The target is NADPH-dependent FMN reductase.

Target sequence: MGSKTLVLGISGSPRKDGNTDVAVKKVLEIISRLRDVETVFIRVADFNIKHCRGCRECMRIGECAIRDDDFNLILEKLMEADMIVVGAPVFWSSPPGVMKDFIDRTHGFYTDPKRLLGKKVGIISVAADSGFESHEEILSWMRIYGAEIVGKVRIYAREKGEILQKPEEMAKLERFARLLAENLQ

Starting minibinder sequence: QSADSAGLMAPEGARGNPEVLRLLLSILRRRRRRARERARSPDPAERRRARRDIAIYERNIRRTRRLLRE

Structure prediction before any mutation:
């Protein structure tokens, strides 16, 4: 067997250690308990990701032309991953701007829309009460590049750390992680 | 596009950001693990290339670890 299976957790939260970070990390922890995998967690806001400038150079060369920030480092790990667990809070029915900047910067993958074929994606949406449908659609963007969305979970939480006080939401994360682990085989 | 295995190094601005350095270290260690497996290939040319790659990754891992301690 070659390299160990890699599960990459990506949090789009602008807030360190918020509910989304907790949720993504919990899912990674459970998966690693159930399967012999490597896990890596990143929070996009910890990295310098410049916004897309709309230049469309990526459509000519197959990758984003902006190279003087941290985007390509994250992209390298994403390309290594067999499964990506992507989570973000719902800000106005969508992920926060910092996460959307990362999503936009992947546009060059469209030059080969099967570039992510074989990769599996699990989606975690965290909201106080609503906005999940559009949020899930936006966080499904890797499907356009050939990835498979194998599950989505909706987590209700508002204040920082609130999810830790909600055993029913934590149980949803457990069931979700088990579903993702079953899809690694 | 990006450089080969020898070109993946921390940007100079990364020394103040431990998350960037940790991610880079994760990438380097996985590349080294893959190179170590290639070093067991039945193909002698592949073994030679793999051993060269291991040396590069190990140097870059040491540099990255040093930056993390600073």
């Amino acid at each position: 067997m070659g390299s160990k299976t890699l599960v990459l957790g990506i949090s789009g939260s602008p807030r360190k250690d918020g509910n989304t970070d907790v949720a993504v990390k919990k899912v990674l922890e459970i998966i690693s308990r159930l399967r012999d995998v490597e896990t890596v967690f990143i929070r996009v806001a910890d990295f310098n990701i410049k916004h897309c400038r709309g230049c469309r150079e990526c459509m000519r060369i197959g990758e984003c032309a902006i190279r003087d920030d941290d985007f390509n480092l994250i992209l390298e790990k994403l390309m290594e991953a067999d499964m990506i667990v992507v989570g973000a809070p719902v800000f106005w029915s969508s992920p926060p701007g910092v996460m959307k900047d990362f999503i936009d910067r992947t546009h060059g993958f469209y030059t080969d829309p099967k570039r992510l074929l074989g990769k599996k994606v699990g989606i975690i949406s965290v909201a106080a009460d609503s906005g999940f449908e559009s949020h899930e659609e936006i966080l499904s963007w890797m499907r356009i590049y050939g990835a498979e969305i194998v599950g989505k979970v909706r987590i209700y939480a508002r204040e920082k750390g609130e999810i830790l006080q909600k055993p029913e939401e934590m149980a949803k994360l457990e069931r979700f992680a088990r579903l993702l682990a079953e899809n690694l085989q | 596009q990006s450089a080969d295995s020898a070109g993946l190094m921390a940007p100079e601005g990364a020394r103040g950001n431990p998350e960037v350095l940790r991610l880079l270290l994760s990438i380097l260690r996985r590349r080294r693990r893959r190179a170590r497996e290639r070093a067991r290939s039945p193909d002698p040319a592949e073994r030679r290339r793999a051993r060269r790659d291991i040396a590069i990754y190990e140097r870059n891992i040491r540099r990255t670890r040093r930056l993390l301690r600073e």

All structures and outcomes described here come from prediction, not measurement, and real binding may differ.

## Round 1: S26N

Compared with the starting design, our first template, the S26N variant ranks far lower for predicted binding. S26, on the binder's first helix, hydrogen bonds to target K77. Asparagine is also polar but longer, and the variant cannot be placed reliably on the target. The larger side chain may not fit among its present neighbors.

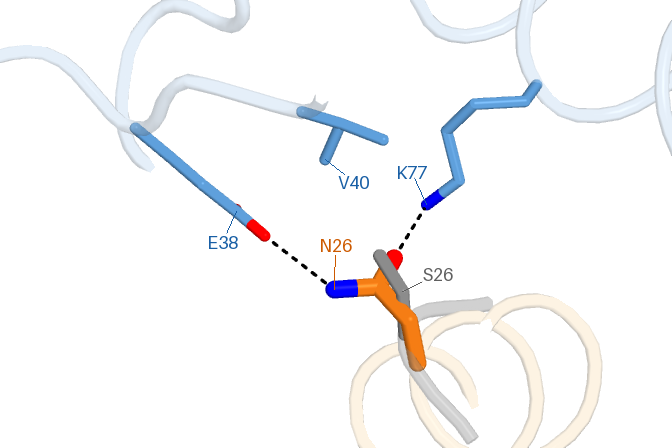
S26N near target E38, V40 and K77, with the old side chain gray, the new one orange and target residues blue. Only one of the repeated predictions is pictured each time, with dashes for its possible hydrogen bonds; the text follows the consensus of the predictions, so the two can differ.

## Round 2: N17K

Between the template and the N17K variant, neither is the better predicted binder. N17, in the loop before the first helix, hydrogen bonds to the backbone of target D46, whereas lysine forms a salt bridge with target D70. One polar contact apparently substitutes for another, and the template stays.

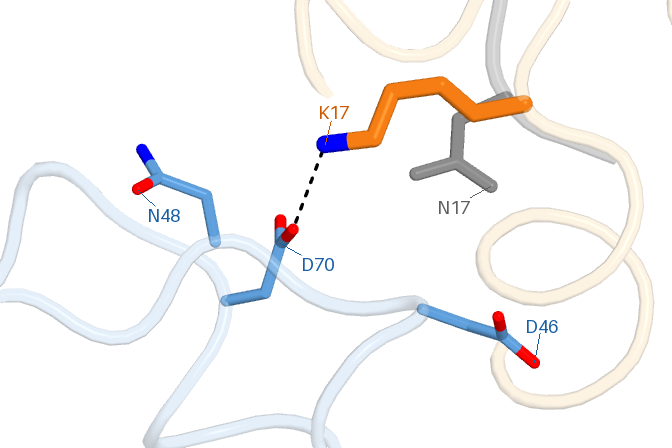
N17K with target D46, N48 and D70.

## Round 3: Q1L, S26G and I27L

According to the model, Q1L, S26G and I27L together severely impair recognition of the target. In the template, Q1 makes no lasting contact, S26 bonds to target K77, and I27 rests against target L73, E76 and K77. Glycine removes the hydroxyl and favors helices poorly, while leucine reshapes a buried surface. Either could matter, but no dependable complex emerges to distinguish them.

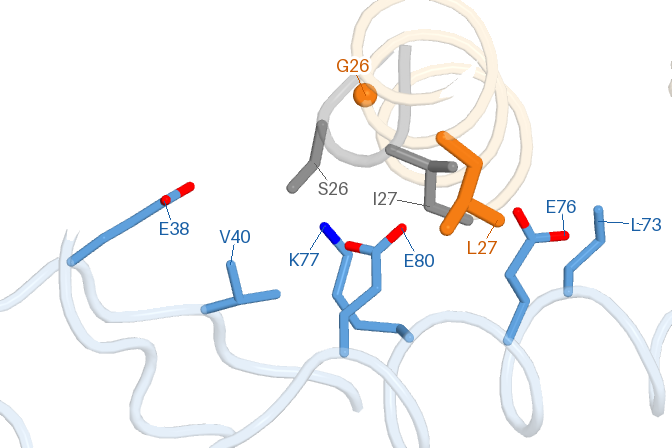
I27L and S26G with target E38, V40, L73, E76, K77 and E80.

## Round 4: I27V

Calculations indicate that I27V is about neutral toward complex formation. Valine, one carbon smaller, keeps the contact with target E76 but loses L73 and K77, while the backbone of binder S26 gains a hydrogen bond to K77. The new bond may offset the lost packing. The template keeps I27.

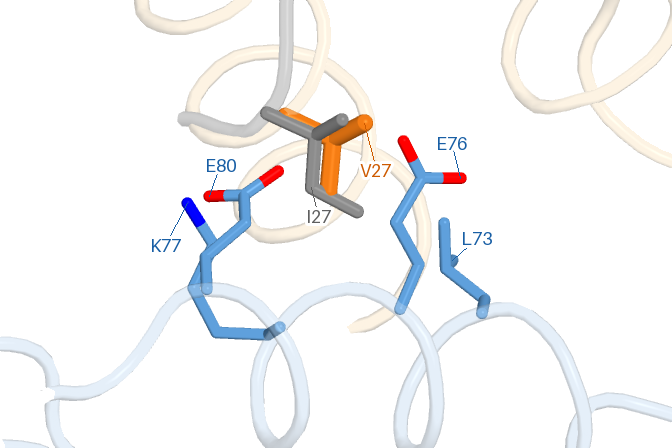
I27V with target L73, E76, K77 and E80.

## Round 5: S26R, R30Q and E37M

With S26R, R30Q and E37M in place, the binder is expected to bind much worse. Template R30 forms salt bridges with target E38 and E80, bonds to the backbone of K4 and lies against L6, while binder E37 touches target G2. Glutamine cannot form those salt bridges, and arginine at 26 brings bulk and positive charge toward target K77. The variant's position is uncertain, and no single replacement can be blamed.

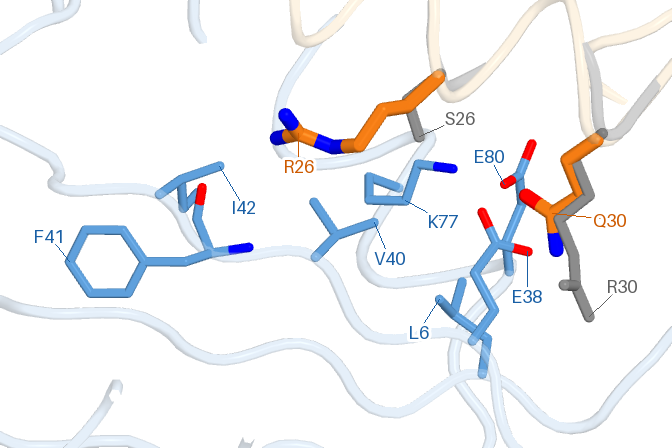
R30Q and S26R, laid onto the template's pose, with target L6, E38, V40, F41, I42, K77 and E80.

## Round 6: E37K

Set against the template, the E37K variant ranks about equally for predicted binding and is not retained. Both side chains lie against G2 at the target's N-terminus. Since reversing the charge changes so little, electrostatics here seems unimportant.

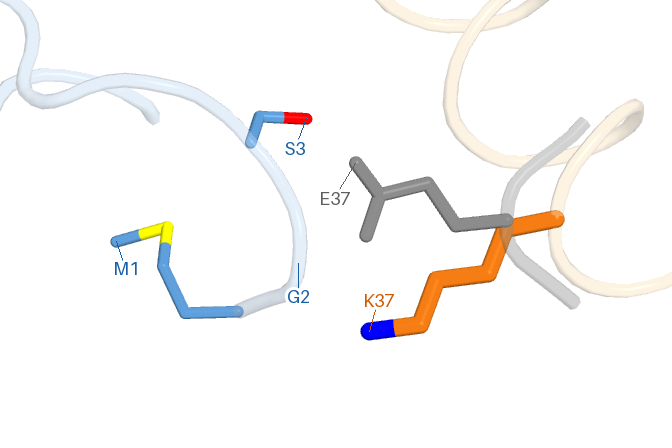
E37K with target M1, G2 and S3.

## Round 7: A6K, R30H and E46V

Of the template and the variant carrying A6K, R30H and E46V, the better predicted binder is the variant, which becomes the template. Binder positions 6, in the opening loop, and 46, in the second helix, make no persistent target contact before or after. H30 gives up the arginine's network and only rests against target E80. The backbone of binder S26 gains a bond to target K77, and binder L24 loses its packing against L73.

These contacts do not readily explain the gain, and the three replacements share the credit. The salt bridges of R30 are evidently dispensable in this combination.

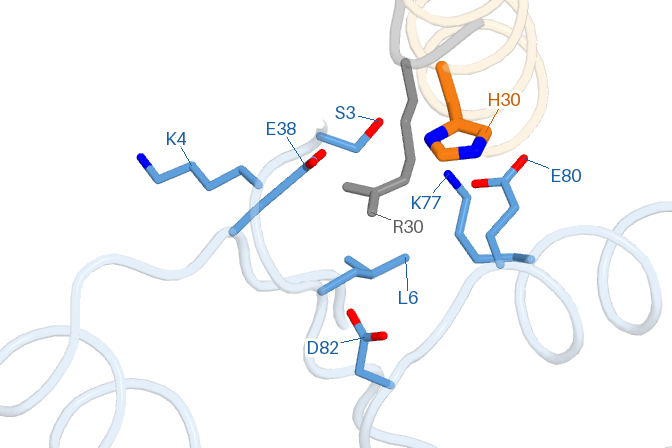
R30H with target S3, K4, L6, E38, K77, E80 and D82.

## Round 8: E37Y

In the model, E37Y leaves recognition of the target essentially unchanged. E37 hydrogen bonds to target S3 in the current template, whereas tyrosine only grazes M1. Binder V20 also gains contact with target D70. The ring seems to find no pocket at this edge, and E37 stays.

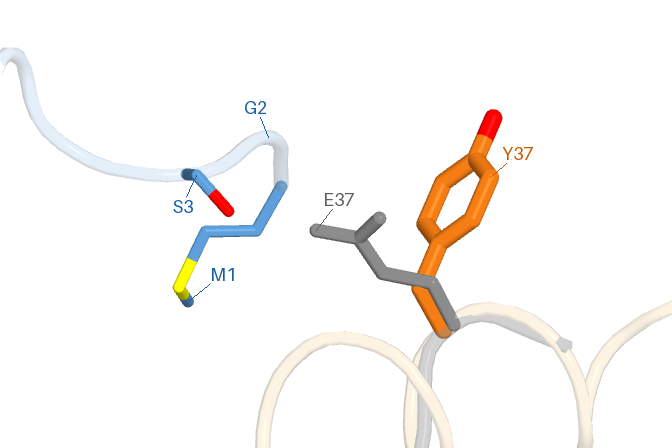
E37Y with target M1, G2 and S3.

## Round 9: G7P

By calculation, G7P favors complex formation, and it enters the template. Neither residue at this loop position holds a contact with the target. Elsewhere, binder M9 settles against target L73 and V20 against D70, although binder D4 approaches the like-charged E76. Proline restricts the backbone far more than glycine does, so it probably acts indirectly, holding the loop where M9 can reach the target.

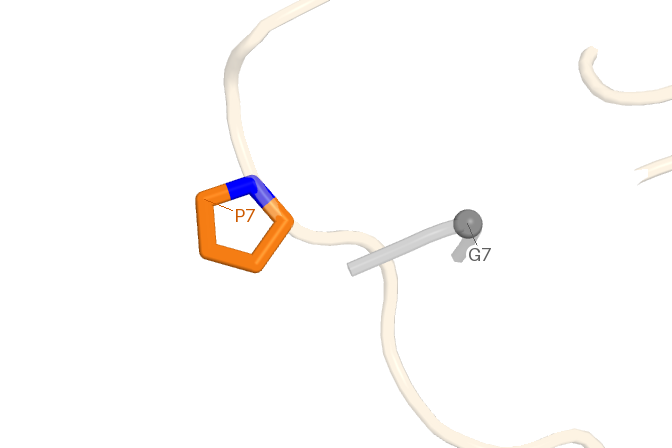
G7P, with the old binder laid onto the new pose and no target residue close enough to draw.

## Round 10: E37T

With E37T, the binder is expected to bind about as well as before. The glutamate now only brushes target G2 and S3, and the shorter threonine makes no consistent contact. There was apparently little to lose, and the template stands.

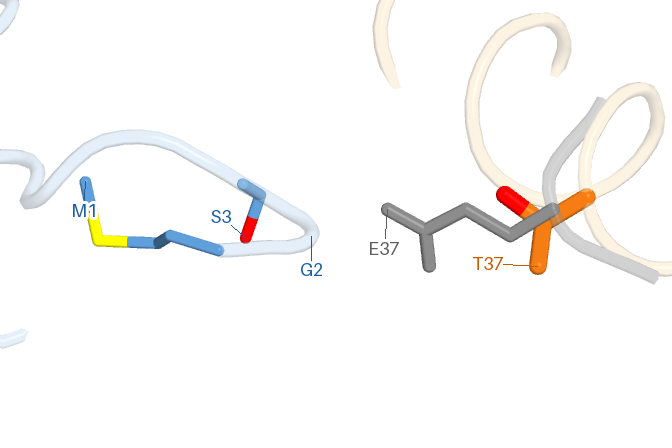
E37T with target M1, G2 and S3.

## Round 11: E19D, L24H and R31M

Relative to the template, the variant with E19D, L24H and R31M ranks far lower for predicted binding. All three sit on the first helix: E19 lies against the like-charged target D46, L24 skims L73, and R31 forms a salt bridge with E76. Methionine cannot keep that bridge, histidine adds polarity near a leucine, and aspartate suits helices less than glutamate. No reliable arrangement is found, and the effects cannot be separated here.

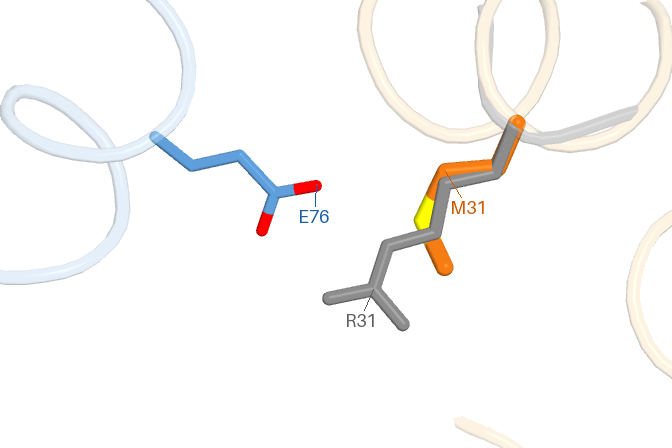
R31M, laid onto the template's pose, with target E76.

## Round 12: R31Q

Between the template and the R31Q variant, the better predicted binder is the template, by a wide margin. Glutamine is polar but shorter and uncharged, so it cannot reproduce the salt bridge to target E76, and the model no longer settles on a binding position. This lone replacement suggests that the charge pair is an anchor, whose loss could also account for round 11.

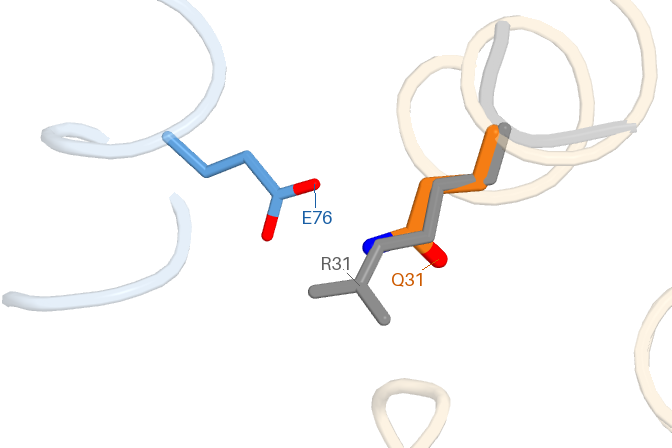
R31Q, laid onto the template's pose, with target E76.

## Round 13: L23A, R33Q and E37D

The model suggests that L23A, R33Q and E37D together impair recognition of the target. L23 nestles among target I42, F47, L73, I74 and K77, whereas alanine reaches only F47. Binder positions 33 and 37 lose only faint contacts. The S26 backbone bond to target K77 also disappears, though binder I27 gains contact with K77 and R34 pairs with E76. Underfilling the hydrophobic patch is the likeliest cause, but L23A is not tested alone.

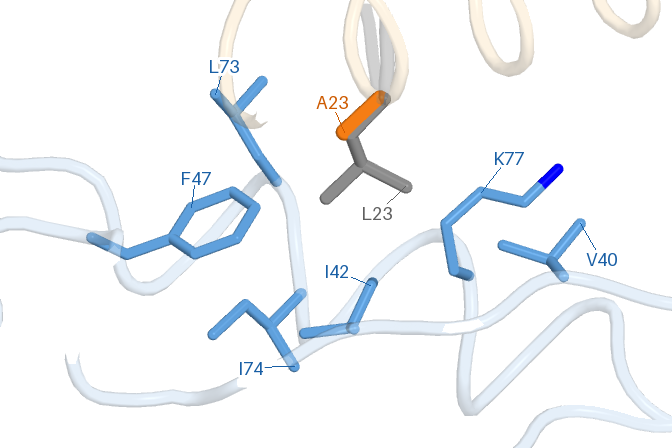
L23A with target V40, I42, F47, L73, I74 and K77.

## Round 14: L24I, R34K and E37D

Calculations find the combination of L24I, R34K and E37D roughly neutral toward complex formation. I24 sits more firmly against target L73 than leucine did, K34 loses the arginine's marginal contacts with E76 and E80, and D37 just reaches M1 and G2. These conservative replacements preserve charge and hydrophobicity, which may explain the tolerance. None is kept.

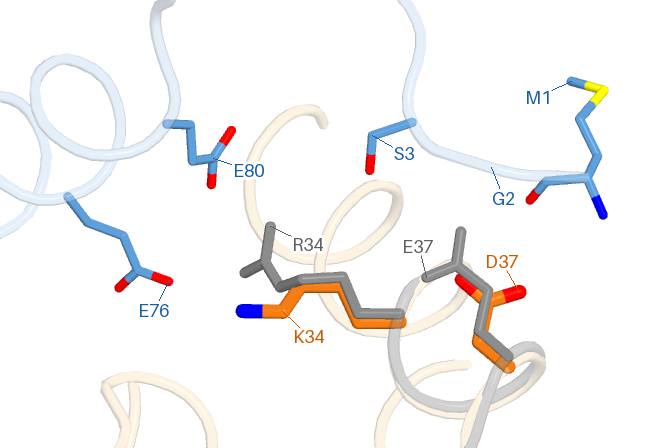
E37D and R34K with target M1, G2, S3, E76 and E80.

## Round 15: S26N

With S26N in the current template, the binder is expected to bind better, and the replacement is carried forward. Serine bonds to target K77 through side chain and backbone, whereas asparagine bonds to both E38 and K77. Its amide can donate and accept hydrogen bonds, which suits an acid and a base lying close together. Binder R34 also gains a salt bridge with target E76, while H30 leaves E80.

The same replacement fared far worse in round 1, so context matters. Perhaps R30 then occupied the space around target E38, although the two templates also differ at positions 6, 7 and 46.

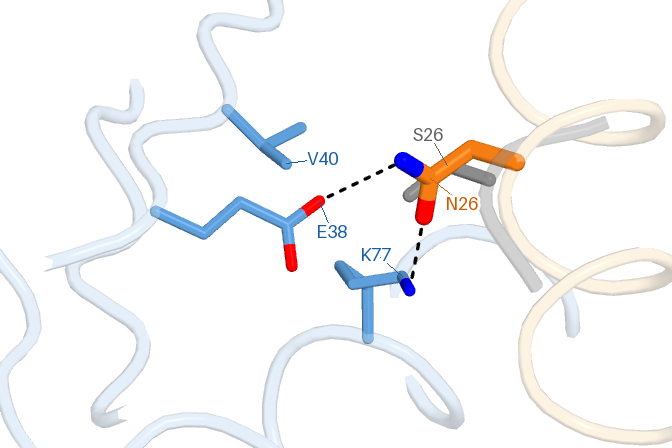
S26N with target E38, V40 and K77.

## Round 16: E19P, I27V and N60Q

Compared with the template, the variant with E19P, I27V and N60Q ranks about equally for predicted binding. P19 still touches target D46 but removes the like-charge pairing, and proline is often tolerated at the start of a helix. V27 keeps the contacts with target L73 and E76, and position 60, on the second helix, stays out of the interface. Binder L24 gains contact with L73 as M9 loses it. Small effects may cancel, and the template stays.

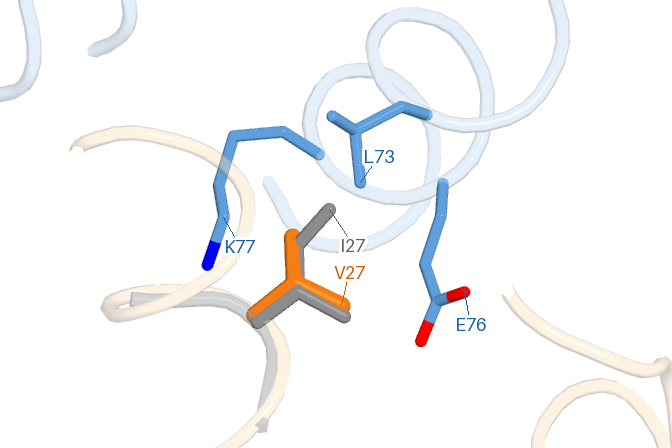
I27V with target L73, E76 and K77.

## Round 17: L8I

Of the template and the L8I variant, the better predicted binder is the template. L8, in the opening loop, lightly touches target L73 and E76. I8 makes fuller contact with L73, as does binder P11, but M9 loses its place there. Branching near the backbone may rearrange the loop, so that the added contacts displace a more useful one.

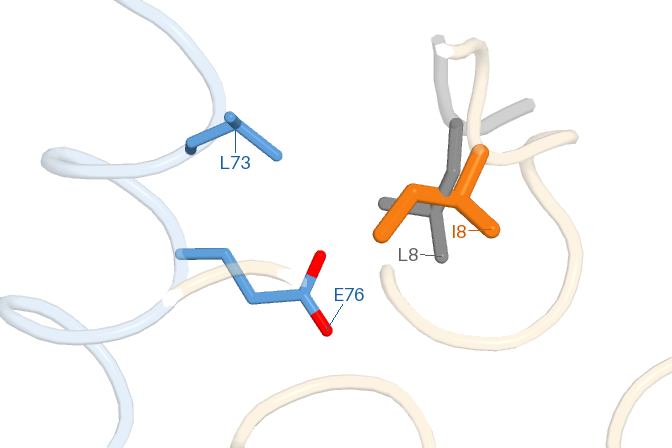
L8I with target L73 and E76.

## What the target favors

The best design comes from round 15 and carries A6K, G7P, S26N, R30H and E46V. Its modelled interface is confident, and its predicted binding is far better than that of the starting design.

Final sequence: QSADSKPLMAPEGARGNPEVLRLLLNILRHRRRRARERARSPDPAVRRRARRDIAIYERNIRRTRRLLRE

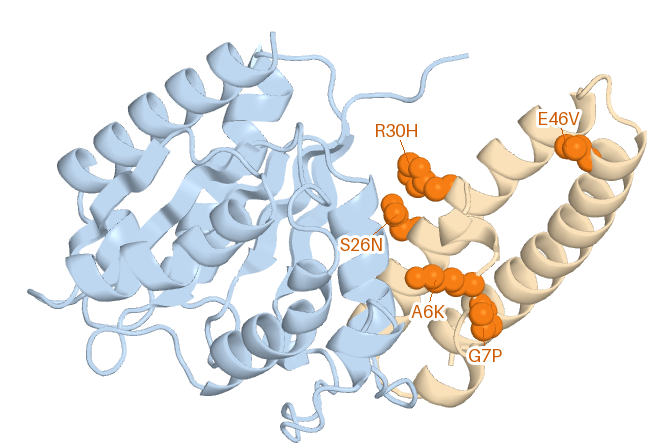
The final complex, with the target pale blue, the binder pale orange and side chains that differ from the start as orange spheres.

The predictions favor a first helix with a hydrophobic center and polar contacts beside it. Binder L23 fills the patch formed by target I42, F47, L73, I74 and K77, supported by V20 and by isoleucine or valine at 27. Arginine at 31, paired with target E76, has the clearest individual support, and R34 adds salt bridges to E76 and E80. Asparagine at 26 links target E38 and K77 in the final context, where binder H30 also bonds to E38.

In the opening loop, the predictions favor proline at 7 and leucine at 8, with M9 against target L73; in the final model, binder K6 also pairs with target E63. Position 17 accepts asparagine or lysine, and position 37 tolerates varied side chains without gain. The changes to avoid are removing the charge at 31, putting isoleucine at 8, introducing N26 alone into the starting sequence and, less certainly, shrinking L23 or placing glycine or arginine at 26.